Engineer: The target is protein-tyrosine-phosphatase, from Cytophagales.
Target sequence: MVKVLFVCLGNICRSPLAQGLMEKKISELGLRNSIEVDSCGTSSYHIGQQPDERTLKNALKNGLKLNHQARQFIRKDFREFDYILTMDQANLDCARRLDQTHEFSDKLQLMRDFDPIDPGADVPDPYFGGEEGFQHVYNILERSVDNFIQKIIATHNLRPAAS
Starting binder, the first incumbent: GDSDDDESEDELDDKRWQEENKYPFMIDYFEYMIPRAEEALKKDPDNEKLKATLEAYQIALKIAKKLAQ

The two are predicted to dock like this:
Amino acid sequence: MVKVLFVCLGNICRSPLAQGLMEKKISELGLRNSIEVDSCGTSSYHIGQQPDERTLKNALKNGLKLNHQARQFIRKDFREFDYILTMDQANLDCARRLDQTHEFSDKLQLMRDFDPIDPGADVPDPYFGGEEGFQHVYNILERSVDNFIQKIIATHNLRPAAS
Amino acid sequence: GDSDDDESEDELDDKRWQEENKYPFMIDYFEYMIPRAEEALKKDPDNEKLKATLEAYQIALKIAKKLAQ
């Protein structure tokens, strides 16, 4: 079982969308028994909330229904997950500070390290923006998550379920 | 295999860790949000809600820094 965690600030706009995108794609590929996905935020500010209504609306427009309750990143996540993908440099820096011994540094990456168009860039935070900002984030995450899935399939020799 | 008791201890440890880092987490949140709210306010300078939000963030950051000490 490969375990993947997406991390942003509040767990309401970017990381729940990345989770939903990945869950849909692994289901379509028959990999549900091989990959487990979750998301969280570095902040406690939004704990218990559903994704932002604008994120929900944008996801539905693109054929994706999200169902998630915001939670905060915890120390156990470093041990439980094989891949911890942060949305921007600030999220990565926060996660690195929480890994005080640097024991889990190899698990921590930027989401867009897997973006074939602009590797290593930040996924912008759409919170104070408009509808175009939310669609822009969707497009970035769709291609980045897709490329990430292909790389972990190859790395772990994952095979789809036959039926 | 491992025992379920280890997982229960991990849950308690995570709650303690979150409580110990409560104010650092708040500092991170507001230091992230303030510059982004400022940029949004430049684009919409008469937005009274956004002005109030920015002021609230700045006050909360000051308090969190004091309490983290």
């Amino acid at each position: 079982m490969v375990k993947v965690l997406f991390v942003c600030l509040g767990n309401i706009c970017r990381s729940p969308l990345a989770q939903g995108l990945m869950e849909k794609k692994i289901s379509e590929l028959g990999l549900r028994n091989s990959i487990e996905v979750d998301s969280c935020g570095t902040s406690s500010y939004h704990i218990g909330q559903q994704p932002d209504e604008r994120t929900l609306k944008n996801a539905l427009k693109n054929g994706l229904k999200l169902n998630h309750q915001a939670r905060q990143f915890i120390r156990k996540d470093f041990r439980e997950f094989d891949y911890i993908l942060t949305m921007d440099q600030a999220n990565l820096d926060c996660a690195r500070r929480l890994d005080q011994t640097h024991e889990f540094s190899d698990k921590l990456q930027l989401m867009r390290d897997f973006d074939p168009i602009d590797p290593g860039a930040d996924v912008p935070d759409p919170y104070f923006g408009g509808e175009e900002g939310f669609q822009h984030v969707y497009n970035i995450l769709e291609r980045s998550v897709d490329n990430f899935i292909q790389k972990i399939i190859a790395t772990h020799n994952l095979r789809p379920a036959a039926s | 295999g491992d025992s379920d008791d280890d997982e229960s201890e991990d849950e308690l440890d995570d709650k303690r860790w979150q409580e110990e880092n409560k104010y650092p987490f708040m500092i991170d949140y507001f230091e992230y949000m303030i510059p982004r709210a400022e940029e949004a306010l430049k684009k919409d300078p008469d937005n009274e809600k956004l002005k109030a939000t920015l002021e609230a963030y700045q006050i909360a950051l000051k308090i969190a820094k004091k309490l983290a000490q």
Structures and binding changes alike come from a computational model judging predicted interfaces; none of it is measured.

Engineer: Trial 1 is Y29D/R36I, both on the binder's helix 1. In the incumbent, Y29 packs against target L9, S43 and Y45 and hydrogen-bonds to H46, while R36 lies against target F128. Would this pair be predicted to disrupt binding?

Analyst: Yes, binding is predicted to be badly disrupted, so the incumbent stays. The model can't settle on a reliable position for either new side chain, so there are no new contacts to read. Y29D swaps a large aromatic ring for a small charged group, which probably costs packing, but the pair can't be split to say which edit matters more.

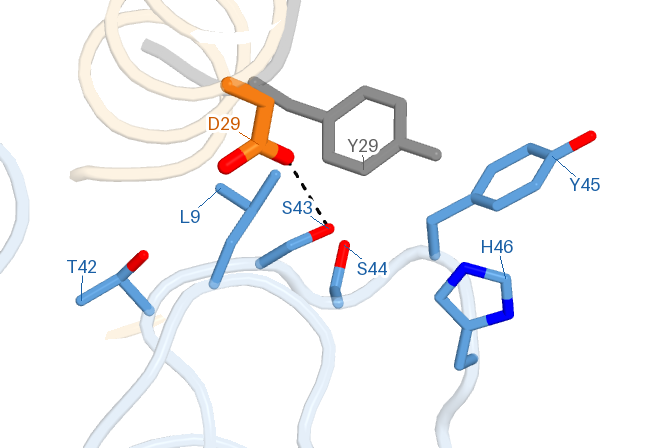
Close-up of Y29D, with the old side chain in gray, the new one in orange and target residues including L9, S43, Y45 and H46 in blue. Dashes in these pictures mark polar contacts in a single prediction; the description keeps to bonds found in a majority of the models.

Engineer: Trial 2 is D13E/W17Y, near the start of helix 1. D13 only grazes target R75. W17 packs on target I74, R75 and L98. Would you expect the complex to be destabilised?

Analyst: No, predicted stability stays about the same, and the incumbent is kept. E13 still only grazes R75. Y17 holds on to L98 but lets go of I74 and R75, and binder F25 loses L98 while Y29 picks up packing on H46. Tyrosine is smaller than tryptophan but still aromatic, which may be why the loss is tolerated.

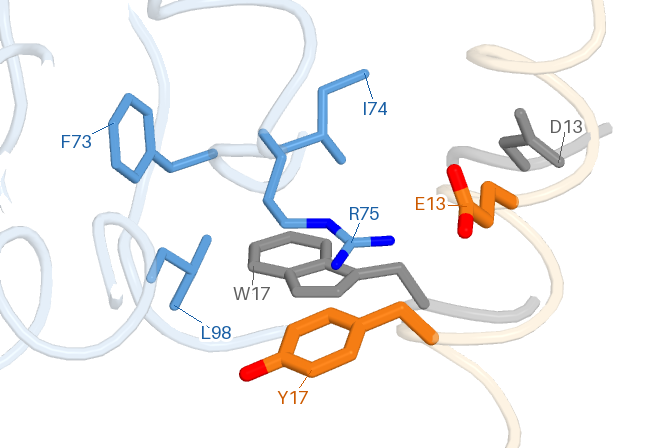
Close-up of W17Y and D13E beside target residues I74, R75 and L98.

Engineer: Trial 3 is D13Y/Y32W. D13 is the same residue that grazes R75. Y32, midway along helix 1, packs on target L9, A90 and D125 and hydrogen-bonds to R14, D88 and D125. I only have budget for variants predicted to improve binding. Does it qualify?

Analyst: It doesn't; predicted binding goes down, and the incumbent holds. Neither new side chain has a trustworthy position. Tryptophan is bulkier than tyrosine and lacks its hydroxyl, so it probably can't replace Y32's mix of packing and hydrogen bonds, though D13Y may share the blame.

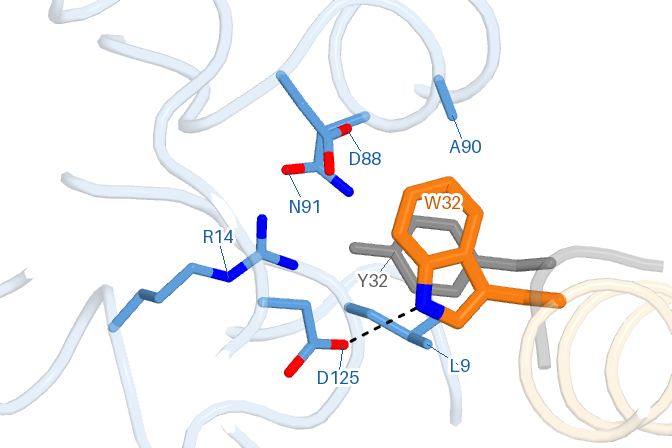
Close-up of Y32W with target residues including L9, R14, D88 and D125.

Engineer: Trial 4 is Y32L/A40M. It starts from the same Y32, with its packing and its hydrogen bonds to R14, D88 and D125. A40, further along helix 1, packs on target F128. Does the variant weaken or strengthen the predicted association?

Analyst: It weakens it, so the incumbent is unchanged. L32 still packs on L9 and A90 but has lost D125 and every hydrogen bond. M40 still touches F128. Binder R36 gains a salt bridge with target D88, though it also comes close to the like-charged R14. The likely reason is polarity: leucine has nothing to offer R14, D88 or D125.

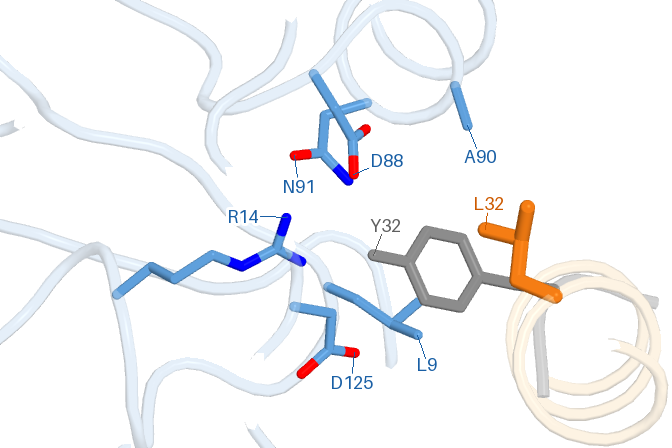
Close-up of Y32L with target residues including L9, R14, D88, A90 and D125.

Engineer: Trial 5 is F30I/Y32W. F30 packs on target Y45, and Y32 makes the contacts already described. If this variant were made, would it be expected to lose grip on the target?

Analyst: Yes, its predicted grip loosens greatly, and the incumbent remains. Again, neither new side chain can be placed with confidence. F30I removes an aromatic ring next to Y45, and Y32W removes a hydroxyl from a polar spot; either could plausibly hurt, and the trial doesn't separate them.

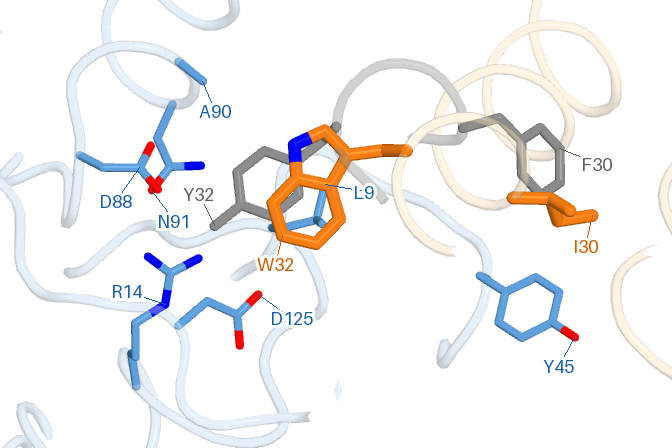
Close-up of Y32W and F30I with target residues including L9, R14, Y45 and D125.

Engineer: Trial 6 is D28Y/A37V, both on helix 1. D28 forms a salt bridge with target R97, and A37 packs on target F128. Is this predicted to disrupt binding?

Analyst: Yes, predicted binding is disrupted, and the incumbent stays. Y28 packs on target C94 instead of pairing with R97. V37 keeps F128, but A40 loses it, and Q18 drops its hydrogen bond to target Q72. Giving up a negative charge beside an arginine is a likely cost, though A37V could contribute.

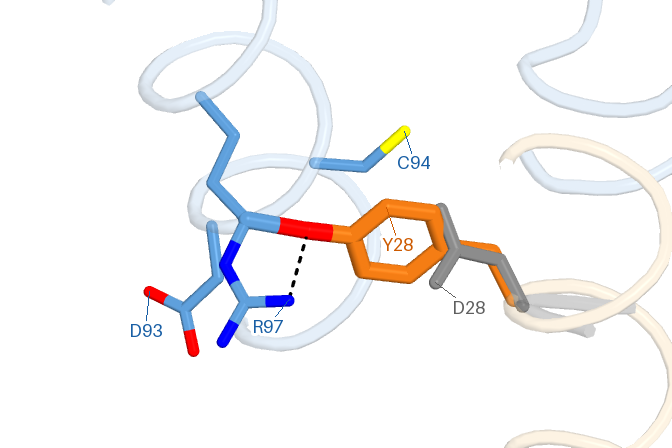
Close-up of D28Y with target residues D93, C94 and R97.

Engineer: Trial 7 is Y29F/Y32E. Y29 packs on L9, S43 and Y45 and hydrogen-bonds to H46; Y32 has its packing and its bonds to R14, D88 and D125. Would you expect the complex to be destabilised?

Analyst: Yes, it is likely destabilised, and the incumbent is kept. F29 keeps all its packing and loses only the bond to H46. E32 retains L9 alone, while R36 moves in to pair with D88 and pack on D125, again close to R14. A negative charge at position 32 probably sits poorly near two target aspartates.

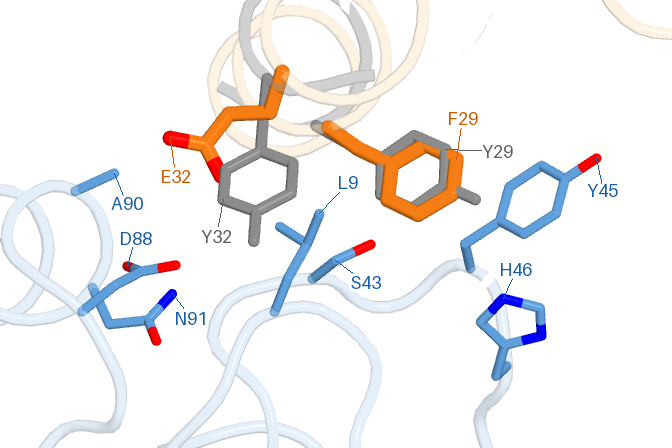
Close-up of Y32E and Y29F with target residues including L9, Y45, H46 and D88.

Engineer: Trial 8 is F30W/Y32F. F30 packs on Y45. Y32F keeps the ring but removes the hydroxyl from the residue that bonds to R14, D88 and D125. With budget only for predicted improvements, does it qualify?

Analyst: It doesn't; predicted binding falls sharply, and the incumbent holds. No dependable position emerges for either side chain. The missing hydroxyl is a reasonable suspect at 32, but the larger ring at 30 changed at the same time.

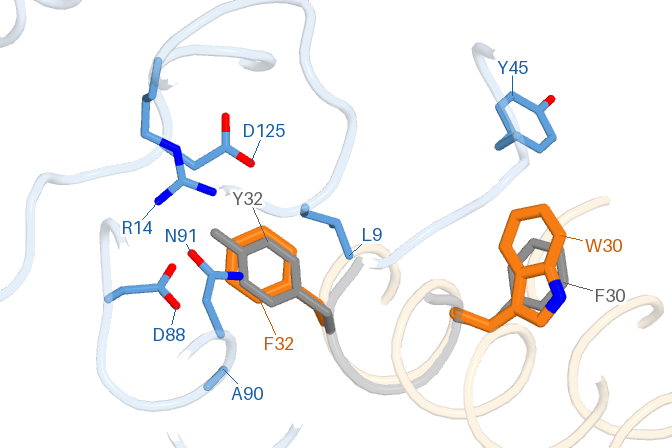
Close-up of Y32F and F30W with target residues including R14, Y45, D88 and D125.

Engineer: Trial 9 is A37L/A40V. Both alanines pack on target F128. Does the variant weaken or strengthen the predicted association?

Analyst: It weakens it severely, and the incumbent stands. The new side chains can't be placed reliably. Extra bulk at two neighbouring small positions may crowd the helix against F128, though without a readable interface that stays a guess.

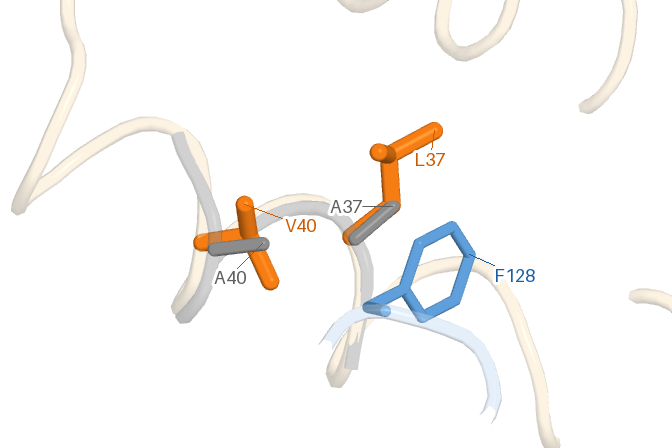
Close-up of A37L and A40V with target residue F128.

Engineer: Trial 10 is Y29D/F30S. Y29 covers L9, S43 and Y45 and bonds to H46; F30 packs on Y45. Would this variant be expected to lose its grip?

Analyst: No, its predicted grip is about the same, so the incumbent isn't replaced. D29 now packs on and hydrogen-bonds to S43 only, and S30 has no lasting contact. Elsewhere, binder D14 takes over the salt bridge to target R79 from D10 but stops packing on I74, Q18 bonds to the backbone of F73, and N21 packs on L98. Those gains may offset the lost aromatic packing.

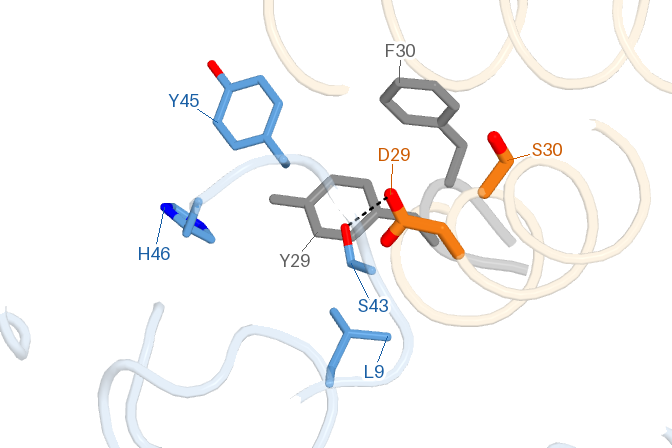
Close-up of Y29D and F30S with target residues L9, S43, Y45 and H46.

Engineer: Trial 11 is D13E/Y57Q. D13 grazes target R75, and Y57, on helix 2, lightly touches target Y127 and F128. Is disruption predicted?

Analyst: Yes, binding is predicted to be disrupted, and the incumbent remains. E13 actually gains a salt bridge and packing with R75, while Q57 has no steady contact. The gain at 13 doesn't explain the drop; losing an aromatic ring near Y127 and F128 might, but the contacts leave it open.

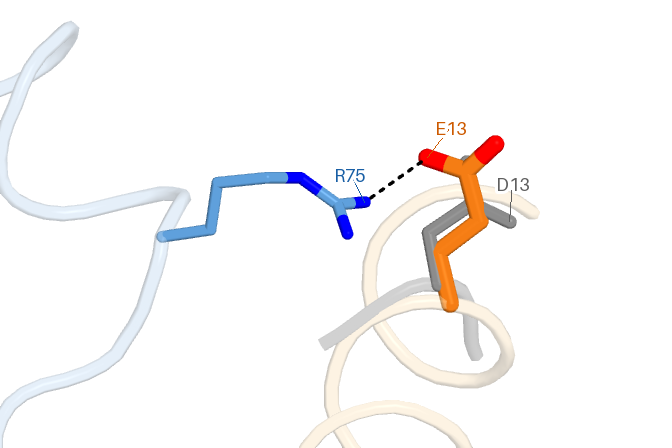
Close-up of D13E with target residue R75.

Engineer: Trial 12 is D10E/D28N. D10 forms a salt bridge with target R79, and D28 forms one with R97. Would you expect the complex to be destabilised?

Analyst: Yes, destabilisation is likely, and the incumbent stays. E10 keeps R79 and adds packing on K76. N28 only skims L9, T42, C94 and R97. Asparagine carries no charge to pair with R97, which makes it the likelier weak point, though not a proven one.

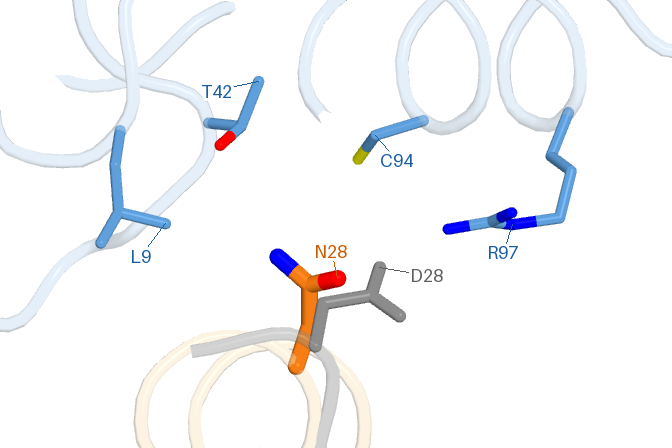
Close-up of D28N with target residues L9, T42, C94 and R97.

Engineer: Trial 13 is Q18L/P24F. Q18 hydrogen-bonds to target Q72 and packs on I74. P24, also on helix 1, has no steady target contact. Does this one qualify as a predicted improvement?

Analyst: It qualifies; predicted binding goes up. Q18L/P24F becomes the incumbent, and both edits carry forward. L18 trades the hydrogen bond for packing on Q72 and I74, and F24 packs on C94, R97 and L98. F25 shifts from Q72 to T42, and D28 adds C94, while D10 loses R79 and F30 loses its firm hold on Y45. More greasy surface against I74 and L98 probably helps, but the two edits can't be credited separately.

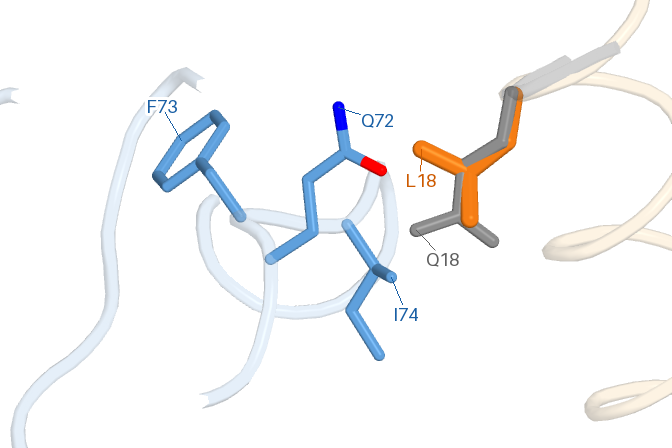
Close-up of Q18L with target residues Q72, F73 and I74.

Engineer: Trial 14, on the new incumbent, is F25Y/F30L. F25 packs on target T42 and L98, and F30 now only brushes Y45. Is the predicted association weaker or stronger?

Analyst: Much weaker, so the Q18L/P24F incumbent stays. Y25 makes only loose contact with T42, S44, Q72 and L98, and L30 has no steady partner. Tyrosine's added hydroxyl may suit the greasy contact with L98 poorly, but F30L may also contribute.

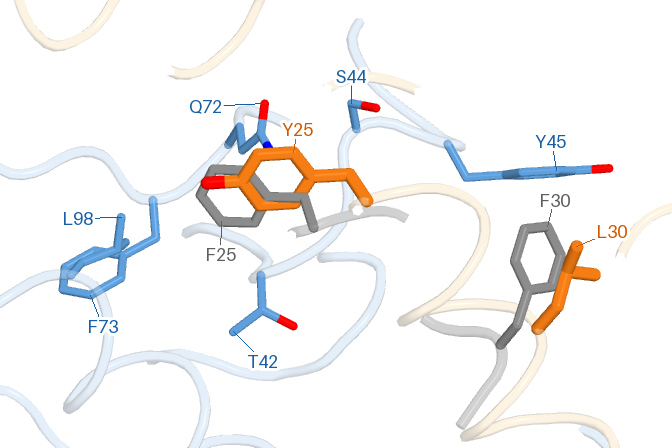
Close-up of F25Y and F30L with target residues including T42, Y45, Q72 and L98.

Engineer: Trial 15 is F25L/M26E. F25 packs on T42 and L98, and its neighbour M26 barely reaches target Y45. Would this variant be expected to lose grip?

Analyst: No, its predicted grip tightens. It becomes the incumbent, carrying L25 and E26 alongside L18 and F24. L25 keeps L98 and gives up T42. E26 packs on Y45 and hydrogen-bonds to it. Also, D14 bonds to the backbone of R75, W17 reaches F78 and N21 packs on L98, while D28 loses its salt bridge with R97. E26's new polar partner is a likely contributor, though F25L came with it.

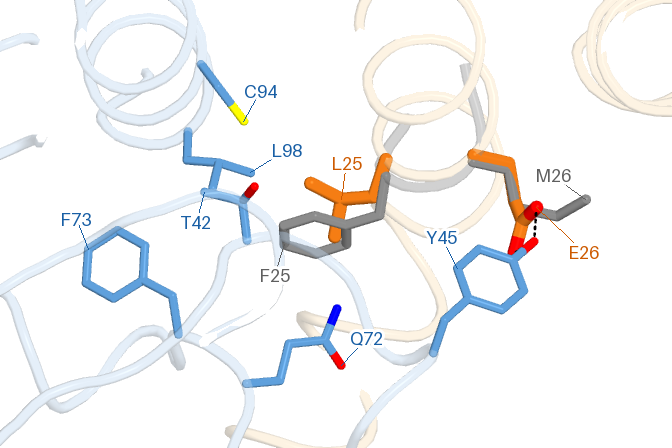
Close-up of F25L and M26E with target residues including T42, Y45 and L98.

Engineer: Trial 16 is E26D/F30M. E26 packs on and hydrogen-bonds to target Y45, and F30 packs on the same tyrosine. Is binding predicted to be disrupted?

Analyst: Yes, severely, and the incumbent is kept. D26 has no steady contact, while M30 still packs on Y45. Aspartate is shorter than glutamate and probably falls short of Y45, though F30M can't be cleared.

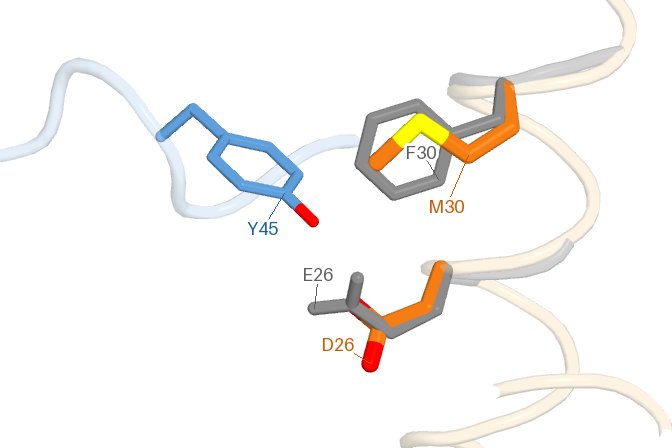
Close-up of E26D and F30M with target residue Y45.

Engineer: Which design finishes on top?

Analyst: The one from trial 15, with Q18L/P24F/F25L/M26E. It is predicted to bind far better than the starting design.
Final binder: GDSDDDESEDELDDKRWLEENKYFLEIDYFEYMIPRAEEALKKDPDNEKLKATLEAYQIALKIAKKLAQ

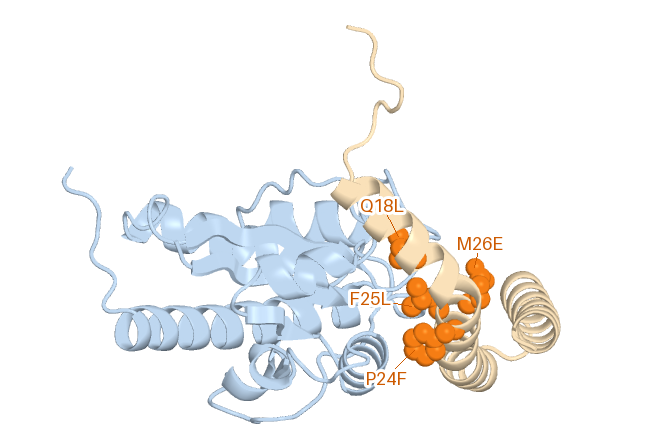
The whole final complex, target in pale blue and binder in pale orange, with the side chains that differ from the start shown as orange spheres.

Engineer: So what does this target want from a binder?

Analyst: The predictions favor one long helix that carries nearly all the contacts. Near its start, D14 bonds to the backbone of target R75 and K76, and W17 and L18 cover I74. An aromatic seems to be enough at 17, since tyrosine came out level.

F24 and L25 then favor a greasy patch around L98. Tyrosine at 25 is best avoided, with the caveat that it was tried only alongside F30L. At 26, glutamate suits Y45, and the shorter aspartate looks risky.

Y32 gives the most consistent lesson: keep tyrosine, which combines packing on L9 and A90 with hydrogen bonds to R14, D88 and D125. Tryptophan, leucine, glutamate and phenylalanine all came out worse there, though always with a second edit.

At 30, phenylalanine on Y45 is the safer choice. Replacements mostly fared badly, but serine came out level alongside Y29D. Y29 itself is less clear: aspartate was level in one pairing and far worse in another.

Small alanines at 37 and 40 suit F128, and every trial that enlarged them lost ground. D28 is unsettled: both replacements came in weaker variants, yet the best design keeps the aspartate without its salt bridge to R97. Charge pairing there may help, but the predictions don't make it essential.